Side-chain replacements in a nanobody against a PemK/MazF family toxin

The target is a PemK/MazF family toxin of a type II toxin-antitoxin system, from the Terrabacteria group of bacteria.

Target sequence: MRGDIHRLRAPQGRRGHEQAGERFAVILQSDDLMLSTVLVAPTSRSALPRSFRPTISIGGERTQVLVEQTSAVAPERLGSLVGHVSREELDGIDGALRLALQLD

Starting nanobody: QVQLVESGGALVQPGGSLRLSCAASGFTFSKSDFRWYRQAPGKEREWVAGMYPEFDYTSYEDSVKGRFTISRDDARNTVYLQMNSLKPEDTAVYYCNVYVRNSYWGQGTQVTVSS

Folding the sequences together gives this model.
């Protein structure tokens, strides 16, 4: 559901290209949308700080949501559920999305 | 089939306490992600608390942190929400949720905080 945080599995089909473990994604898709894919924003602890990259907490560790990398992923790329964003964190993500997409 | 049955909703005075229960069946209880959501009249359903076995982690919405506690009893296949220092703003229908490849919901239990 929107605001859920999952582990994000690497795309299948490539040797040596899989990145497991610390990749996470926040579900951004409206709960009212019935789609075969899921709209998510990935997280990164190593990305440069930007005004459009809000900070959230995952398992007690702070990370950035890369809203500019929002994409549709196949459901099988969603690993374990590990948390949910707070209302304040979700408001920050919404604000970052509006900025990145030039929405008012 | 997954079943969740909430109970314990009541009318309480501000500052009071209440414990909600969610009896669960139809899935492996001990490894599941449990959440509590709530929905006030005219508002969207909002996440309140979650229990996430992956990190042995519990988390709470900021407005309830320090007042609410999610817990579970594996022997009874039951999840609890202990609610202390209740405020009128906590008035809502409270829903238990489990994530097992999909989300599953209980019917909800009404909590009303009013003087």
């Amino acid at each position: 559901m929107r605001g859920d945080i999952h582990r994000l599995r690497a795309p299948q089909g490539r040797r040596g290209h899989e990145q497991a473990g610390e990749r996470f994604a926040v579900i951004l898709q409206s709960d009212d949308l019935m789609l075969s894919t899921v709209l998510v924003a990935p997280t990164s602890r190593s990305a440069l700080p930007r005004s459009f990259r809000p900070t959230i907490s995952i398992g007690g560790e702070r990370t950035q949501v890369l809203v500019e990398q929002t994409s549709a992923v196949a459901p099988e790329r969603l690993g374990s559920l590990v948390g949910h964003v707070s209302r304040e964190e979700l408001d920050g993500i919404d604000g970052a999305l509006r900025l990145a997409l030039q929405l008012d | 089939q997954v079943q969740l049955v909430e109970s314990g909703g009541a009318l309480v005075q501000p500052g009071g306490s209440l414990r909600l229960s969610c009896a669960a069946s139809g899935f492996t209880f001990s490894k599941s992600d449990f959440r509590w959501y709530r929905q006030a009249p005219g508002k969207e359903r909002e996440w309140v608390a979650g229990m996430y076995p992956e990190f042995d982690y519990t988390s709470y919405e900021d407005s309830v942190k320090g007042r609410f506690t999610i817990s579970r009893d594996d022997a009874r296949n039951t999840v609890y929400l202990q609610m202390n220092s209740l405020k009128p703003e906590d008035t809502a229908v409270y829903y238990c949720n489990v994530y097992v490849r999909n989300s599953y919901w209980g019917q909800g239990t009404q909590v009303t905080v009013s003087s």

The site centres on target S80 through H84, with M1, D4, H6, R7, G59 and the helical R87 and E88 around them. Numbering runs sequentially along each chain, without an antibody scheme. All structures and binding changes here come from computational prediction, and none is measured. Each trial alters the working design, the best so far, and is compared with it.

Trial 1. Problem: Determine whether predicted binding rises after E54D. Solution: No, it falls sharply. In binder CDR2, E54 forms a salt bridge with target R7 and rests against R7, S80 and V82. The shorter D54 keeps the bridge and hydrogen-bonds to S80 but loses the packing, which may explain the fall.

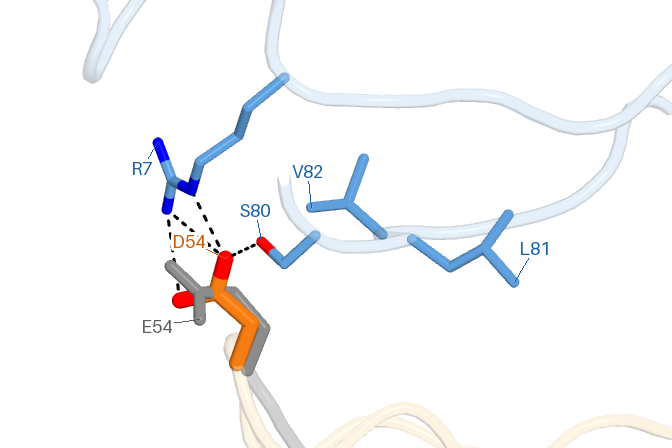
E54D beside target R7, S80, L81 and V82, with the old side chain gray, the new one orange and target residues blue. Here and below, any dashes link polar atoms that lie close in one sampled model; the text follows the consensus of the predictions, so the two can differ.

Trial 2. Problem: Is the R35G variant predicted to bind more tightly or more loosely? Solution: Far more loosely. Binder R35, in CDR1, pairs with target D4 and lies against L81. Glycine offers neither charge nor side chain, and the model finds no reliable placement for the binder.

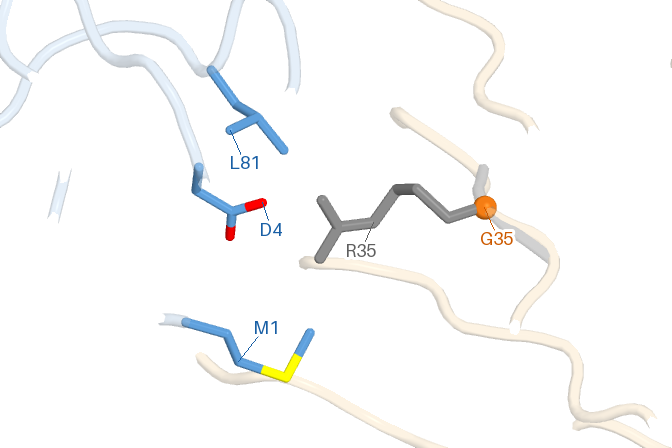
R35G laid over the earlier pose, near target M1, D4 and L81.

Trial 3. Problem: Assess whether D33L is likely to gain or lose affinity. Solution: Likely neither, so D33 stays. This CDR1 position touches target L81 as either aspartate or leucine, while binder F55 loses contact with target R7. Extra hydrophobicity here brings no evident benefit.

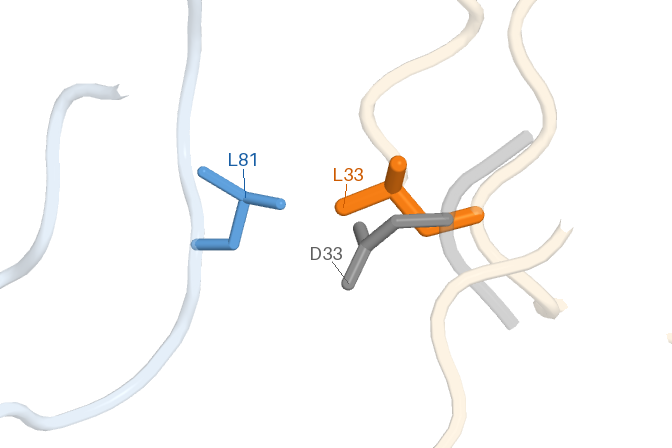
D33L next to target L81.

Trial 4. Problem: What is the verdict on F55L? Solution: Favourable, with improved predicted binding. In CDR2, binder F55 touches target R7, F24, G59 and V82. L55 keeps only V82, while binder Y57 gains target G60. The smaller side chain may let the loop settle better, though the contacts alone do not explain the gain. F55L enters the working design.

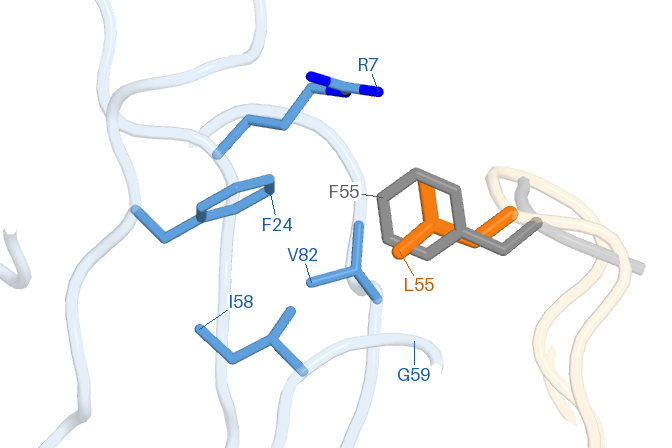
F55L among target R7, F24, I58, G59 and V82.

Trial 5. Problem: Would R35Y+Y57L be an order to regret? Solution: Probably, as predicted binding is much worse. The pair removes the charge facing target D4 and the CDR2 ring lying over target G59 and G60. No dependable pose emerges, and this trial cannot apportion the blame.

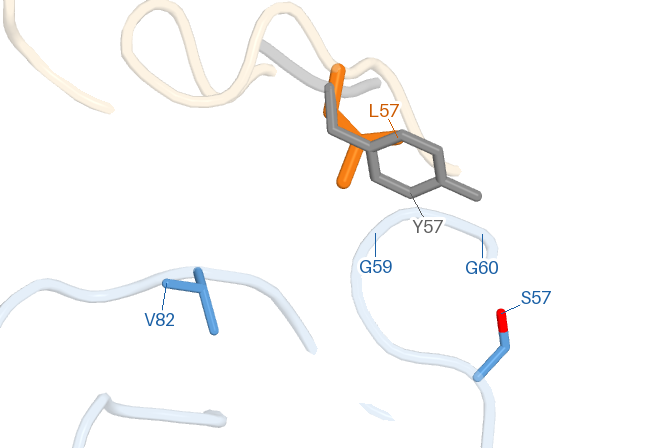
Y57L laid over the earlier pose, near target S57, G59, G60 and V82.

Trial 6. Problem: Determine whether predicted binding rises after Y57F+Y99K. Solution: No, it drops steeply, leaving the pose uncertain. Binder position 57, over target G59 and G60, loses only a hydroxyl. Position 99, in CDR3, trades a ring against target H6 and L81 for a flexible, charged chain. That is the larger chemical change, but neither is isolated.

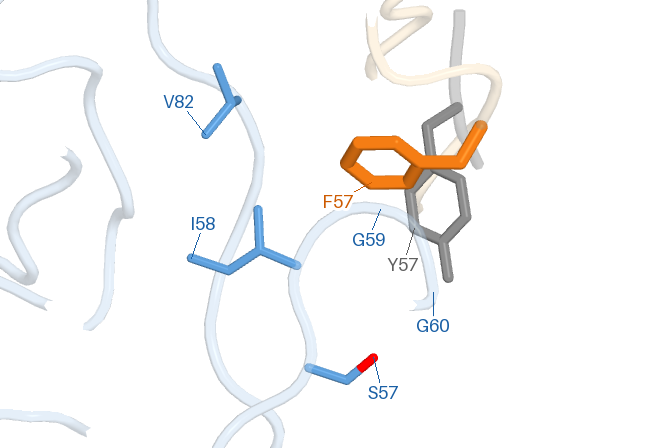
Y57F near target S57, I58, G59, G60 and V82.

Trial 7. Problem: Does E54P tighten or loosen predicted binding? Solution: It loosens it greatly, and no trustworthy pose remains. Proline cannot reproduce the salt bridge from binder E54 to target R7. It also restricts the backbone, which may disturb the loop beside target S80 and V82.

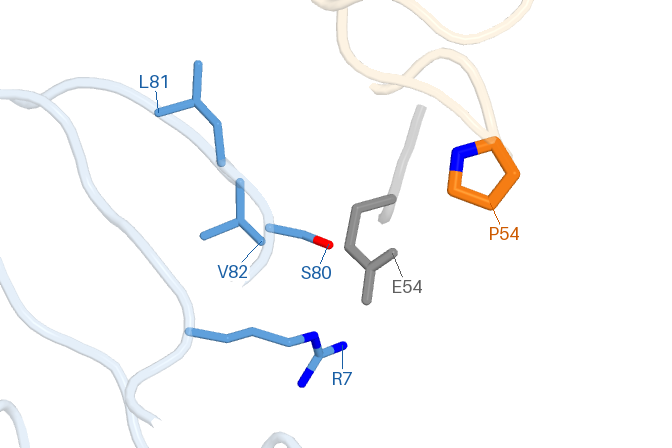
E54P laid over the earlier pose, near target R7, S80, L81 and V82.

Trial 8. Problem: Assess the likely effect of Y99D on affinity. Solution: A large loss is likely. Binder Y99 covers target H6 and L81 with its ring. Aspartate is much smaller and brings negative charge toward target D4, either of which could explain why the binder has no convincing placement.

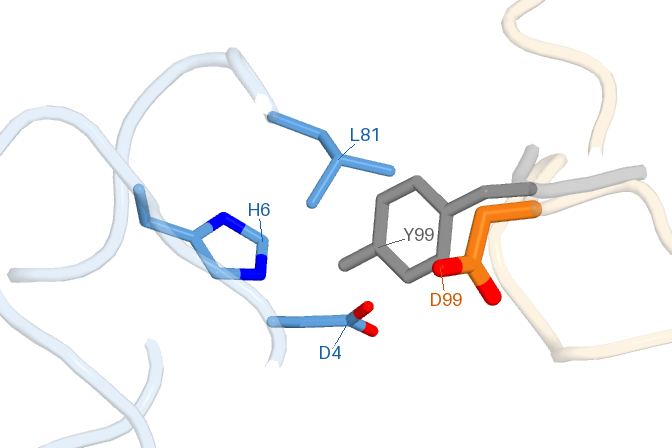
Y99D laid over the earlier pose, near target D4, H6 and L81.

Trial 9. Problem: What is the verdict on Y99S? Solution: Unfavourable, with far weaker predicted binding and no settled pose. Serine is neutral and keeps a hydroxyl, so charge alone cannot account for the losses at binder position 99. The missing ring against target H6 and L81 is the likelier common cause.

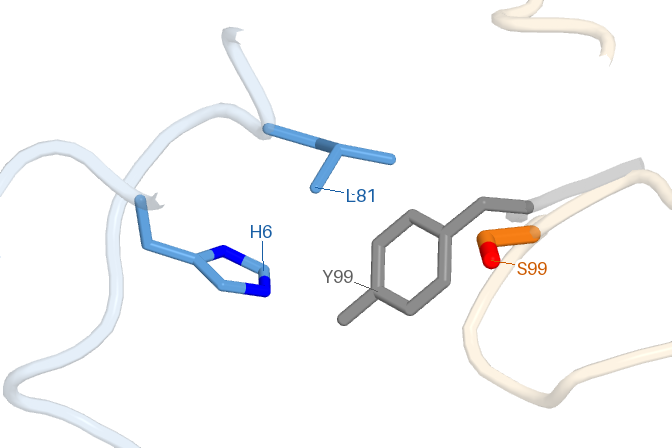
Y99S laid over the earlier pose, near target H6 and L81.

Trial 10. Problem: Would D33P+E54D be an order to regret? Solution: No, predicted binding improves, and both replacements join the working design. Binder P33 keeps the contact with target L81 and may stiffen CDR1. Binder D54 retains the bridge to target R7, adds a hydrogen bond to S80 and, unlike in trial 1, preserves the packing against R7, S80 and V82. Binder E61 loses its packing on target R87. Since both P33 and L55 are new since trial 1, either might help aspartate fit.

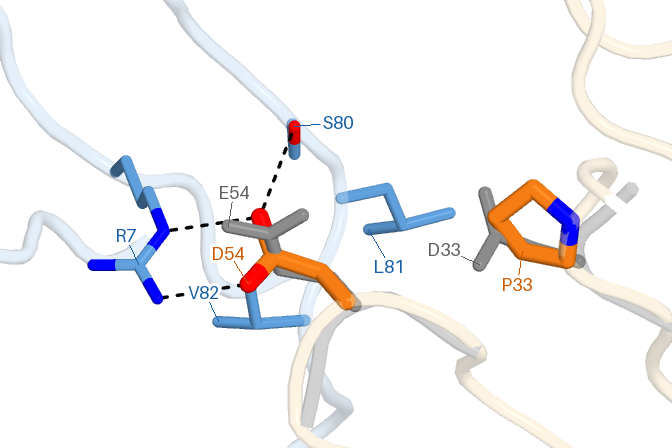
D33P+E54D beside target R7, S80, L81 and V82.

Trial 11. Problem: Determine whether predicted binding rises after Y52T+S103I. Solution: No, it falls a long way, with no reliable pose. Binder Y52, in CDR2, spans target L81, V82 and G83, whereas S103, in CDR3, only grazes target M1. Threonine probably covers too little of that stretch, although isoleucine may also contribute.

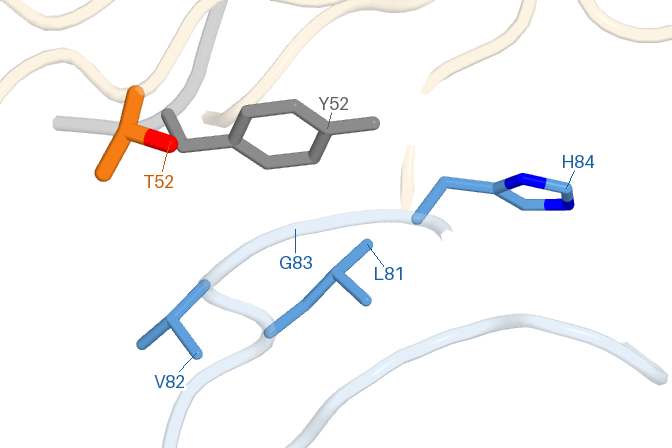
Y52T laid over the earlier pose, near target L81, V82, G83 and H84.

Trial 12. Problem: Is K31T+Y57S predicted to bind more tightly or more loosely? Solution: Neither; it does about as well, and the working design stands. Binder position 31, in CDR1, has no lasting target contact either way. Position 57 gives up target G59 and just brushes V82, suggesting that its ring is dispensable here.

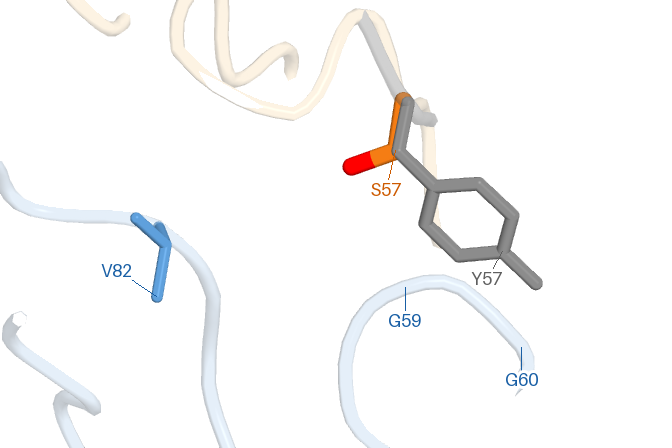
Y57S near target G59, G60 and V82.

Trial 13. Problem: Assess whether N97K+Y99D is likely to gain or lose affinity. Solution: It is likely to lose affinity. Binder position 97, in CDR3, skims target M1 before and after. Binder D99 keeps target L81 but loses H6. The decline is milder than in trial 8, but the working design has changed too, so K97 cannot be credited.

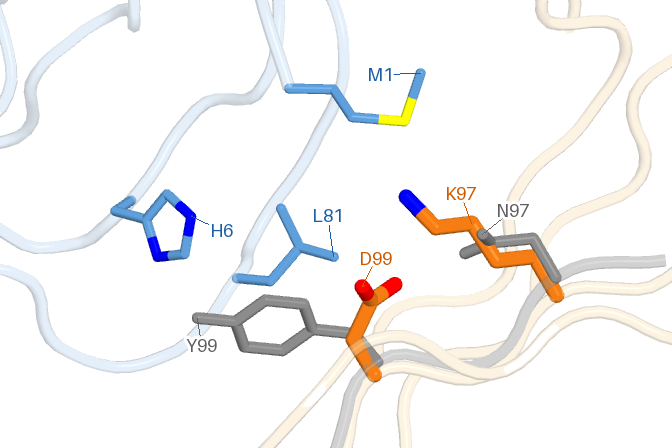
N97K+Y99D near target M1, H6 and L81.

Trial 14. Problem: What is the verdict on D54I+Y99I? Solution: Unfavourable, with much weaker predicted binding. Binder I54 still touches target S80 and V82 but forfeits all contact with R7 and the hydrogen bond to S80. Binder I99 keeps target L81 without H6, and binder E61 regains packing on target R87. Hydrophobic contact seems a poor substitute for the acid, the ring or both.

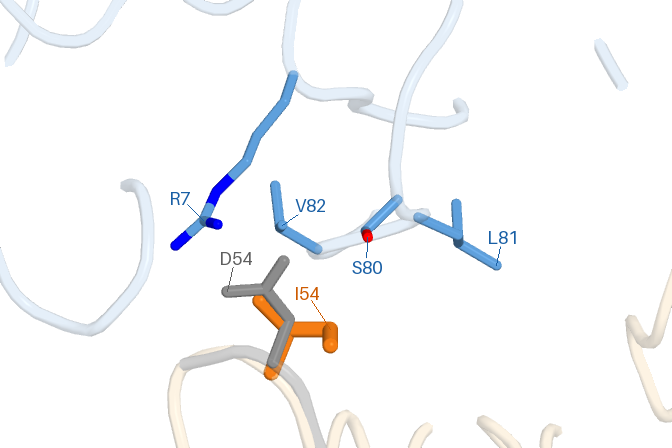
D54I beside target R7, S80, L81 and V82.

Trial 15. Problem: Would Y52Q+L55V be an order to regret? Solution: Probably, since predicted binding is far worse and the pose is unresolved. Glutamine removes the binder's ring along target L81 to G83, and valine shortens the side chain meeting target V82. The result echoes trial 11, but again Y52 does not change alone.

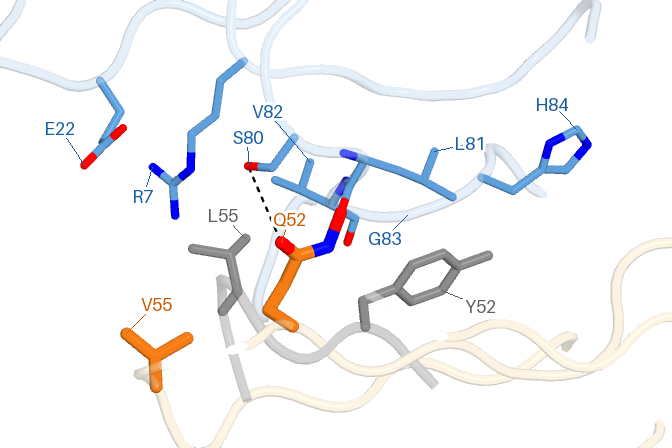
Y52Q+L55V laid over the earlier pose, near target R7, E22, S80, L81, V82, G83 and H84.

Trial 16. Problem: Determine whether predicted binding rises after R35Y. Solution: No, it falls heavily. Binder Y35 touches target M1, D4, L81 and H84 and hydrogen-bonds to D4. However, the salt bridge to D4 is gone, and binder Y52 loses target L81. As with glycine, the missing positive charge is a plausible cause, and broader contact does not compensate.

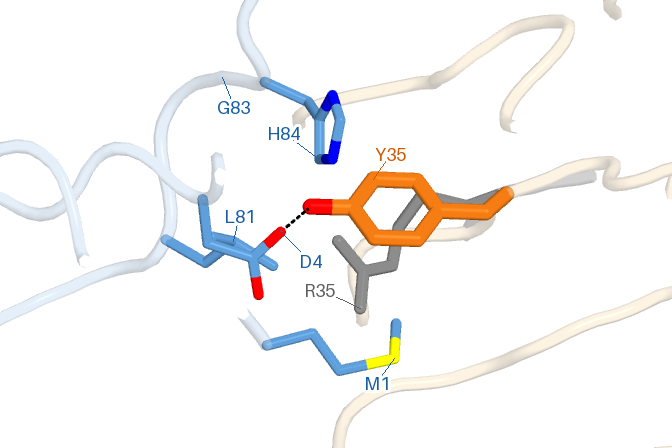
R35Y among target M1, D4, L81, G83 and H84.

The best design overall comes from trial 10. It carries D33P+E54D+F55L and is predicted to bind far better than the starting nanobody, with a confidently modelled interface.

Final nanobody: QVQLVESGGALVQPGGSLRLSCAASGFTFSKSPFRWYRQAPGKEREWVAGMYPDLDYTSYEDSVKGRFTISRDDARNTVYLQMNSLKPEDTAVYYCNVYVRNSYWGQGTQVTVSS

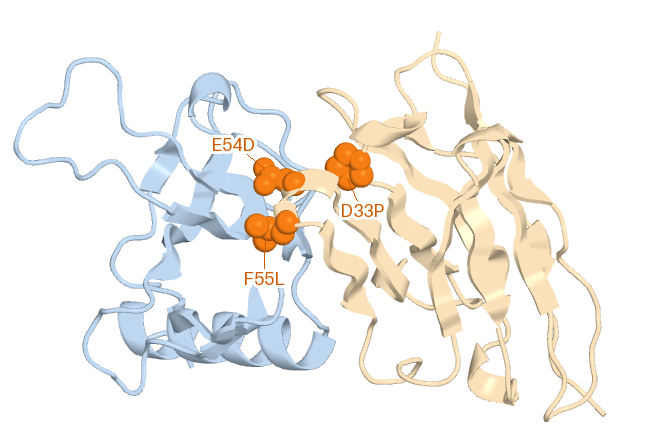
The final complex, with the target pale blue, the binder pale orange and the side chains that differ from the start as orange spheres.

The predictions favour two charge pairs flanking a well-covered hydrophobic stretch of this target. Binder position 35 does best with arginine facing target D4. Position 54 favours an acid facing target R7, with aspartate succeeding in the company of P33 and L55. Around target L81 and V82, the preferred binder residues are tyrosine at 99, which also reaches target H6, and leucine rather than phenylalanine at 55. Tyrosine at 52 also appears important, on the evidence of paired replacements. Binder positions 31, 33 and 57 look more tolerant.

The binder framework supplies the rim, untested here: Y37 and W105 meet target M1, W47 meets target H84, and E46 and E61 engage target R87, while binder D62 sits near the like-charged target E88. The predictions argue against removing either flanking charge, giving up the rings at binder 52 and 99, or assuming that more contacts mean tighter binding.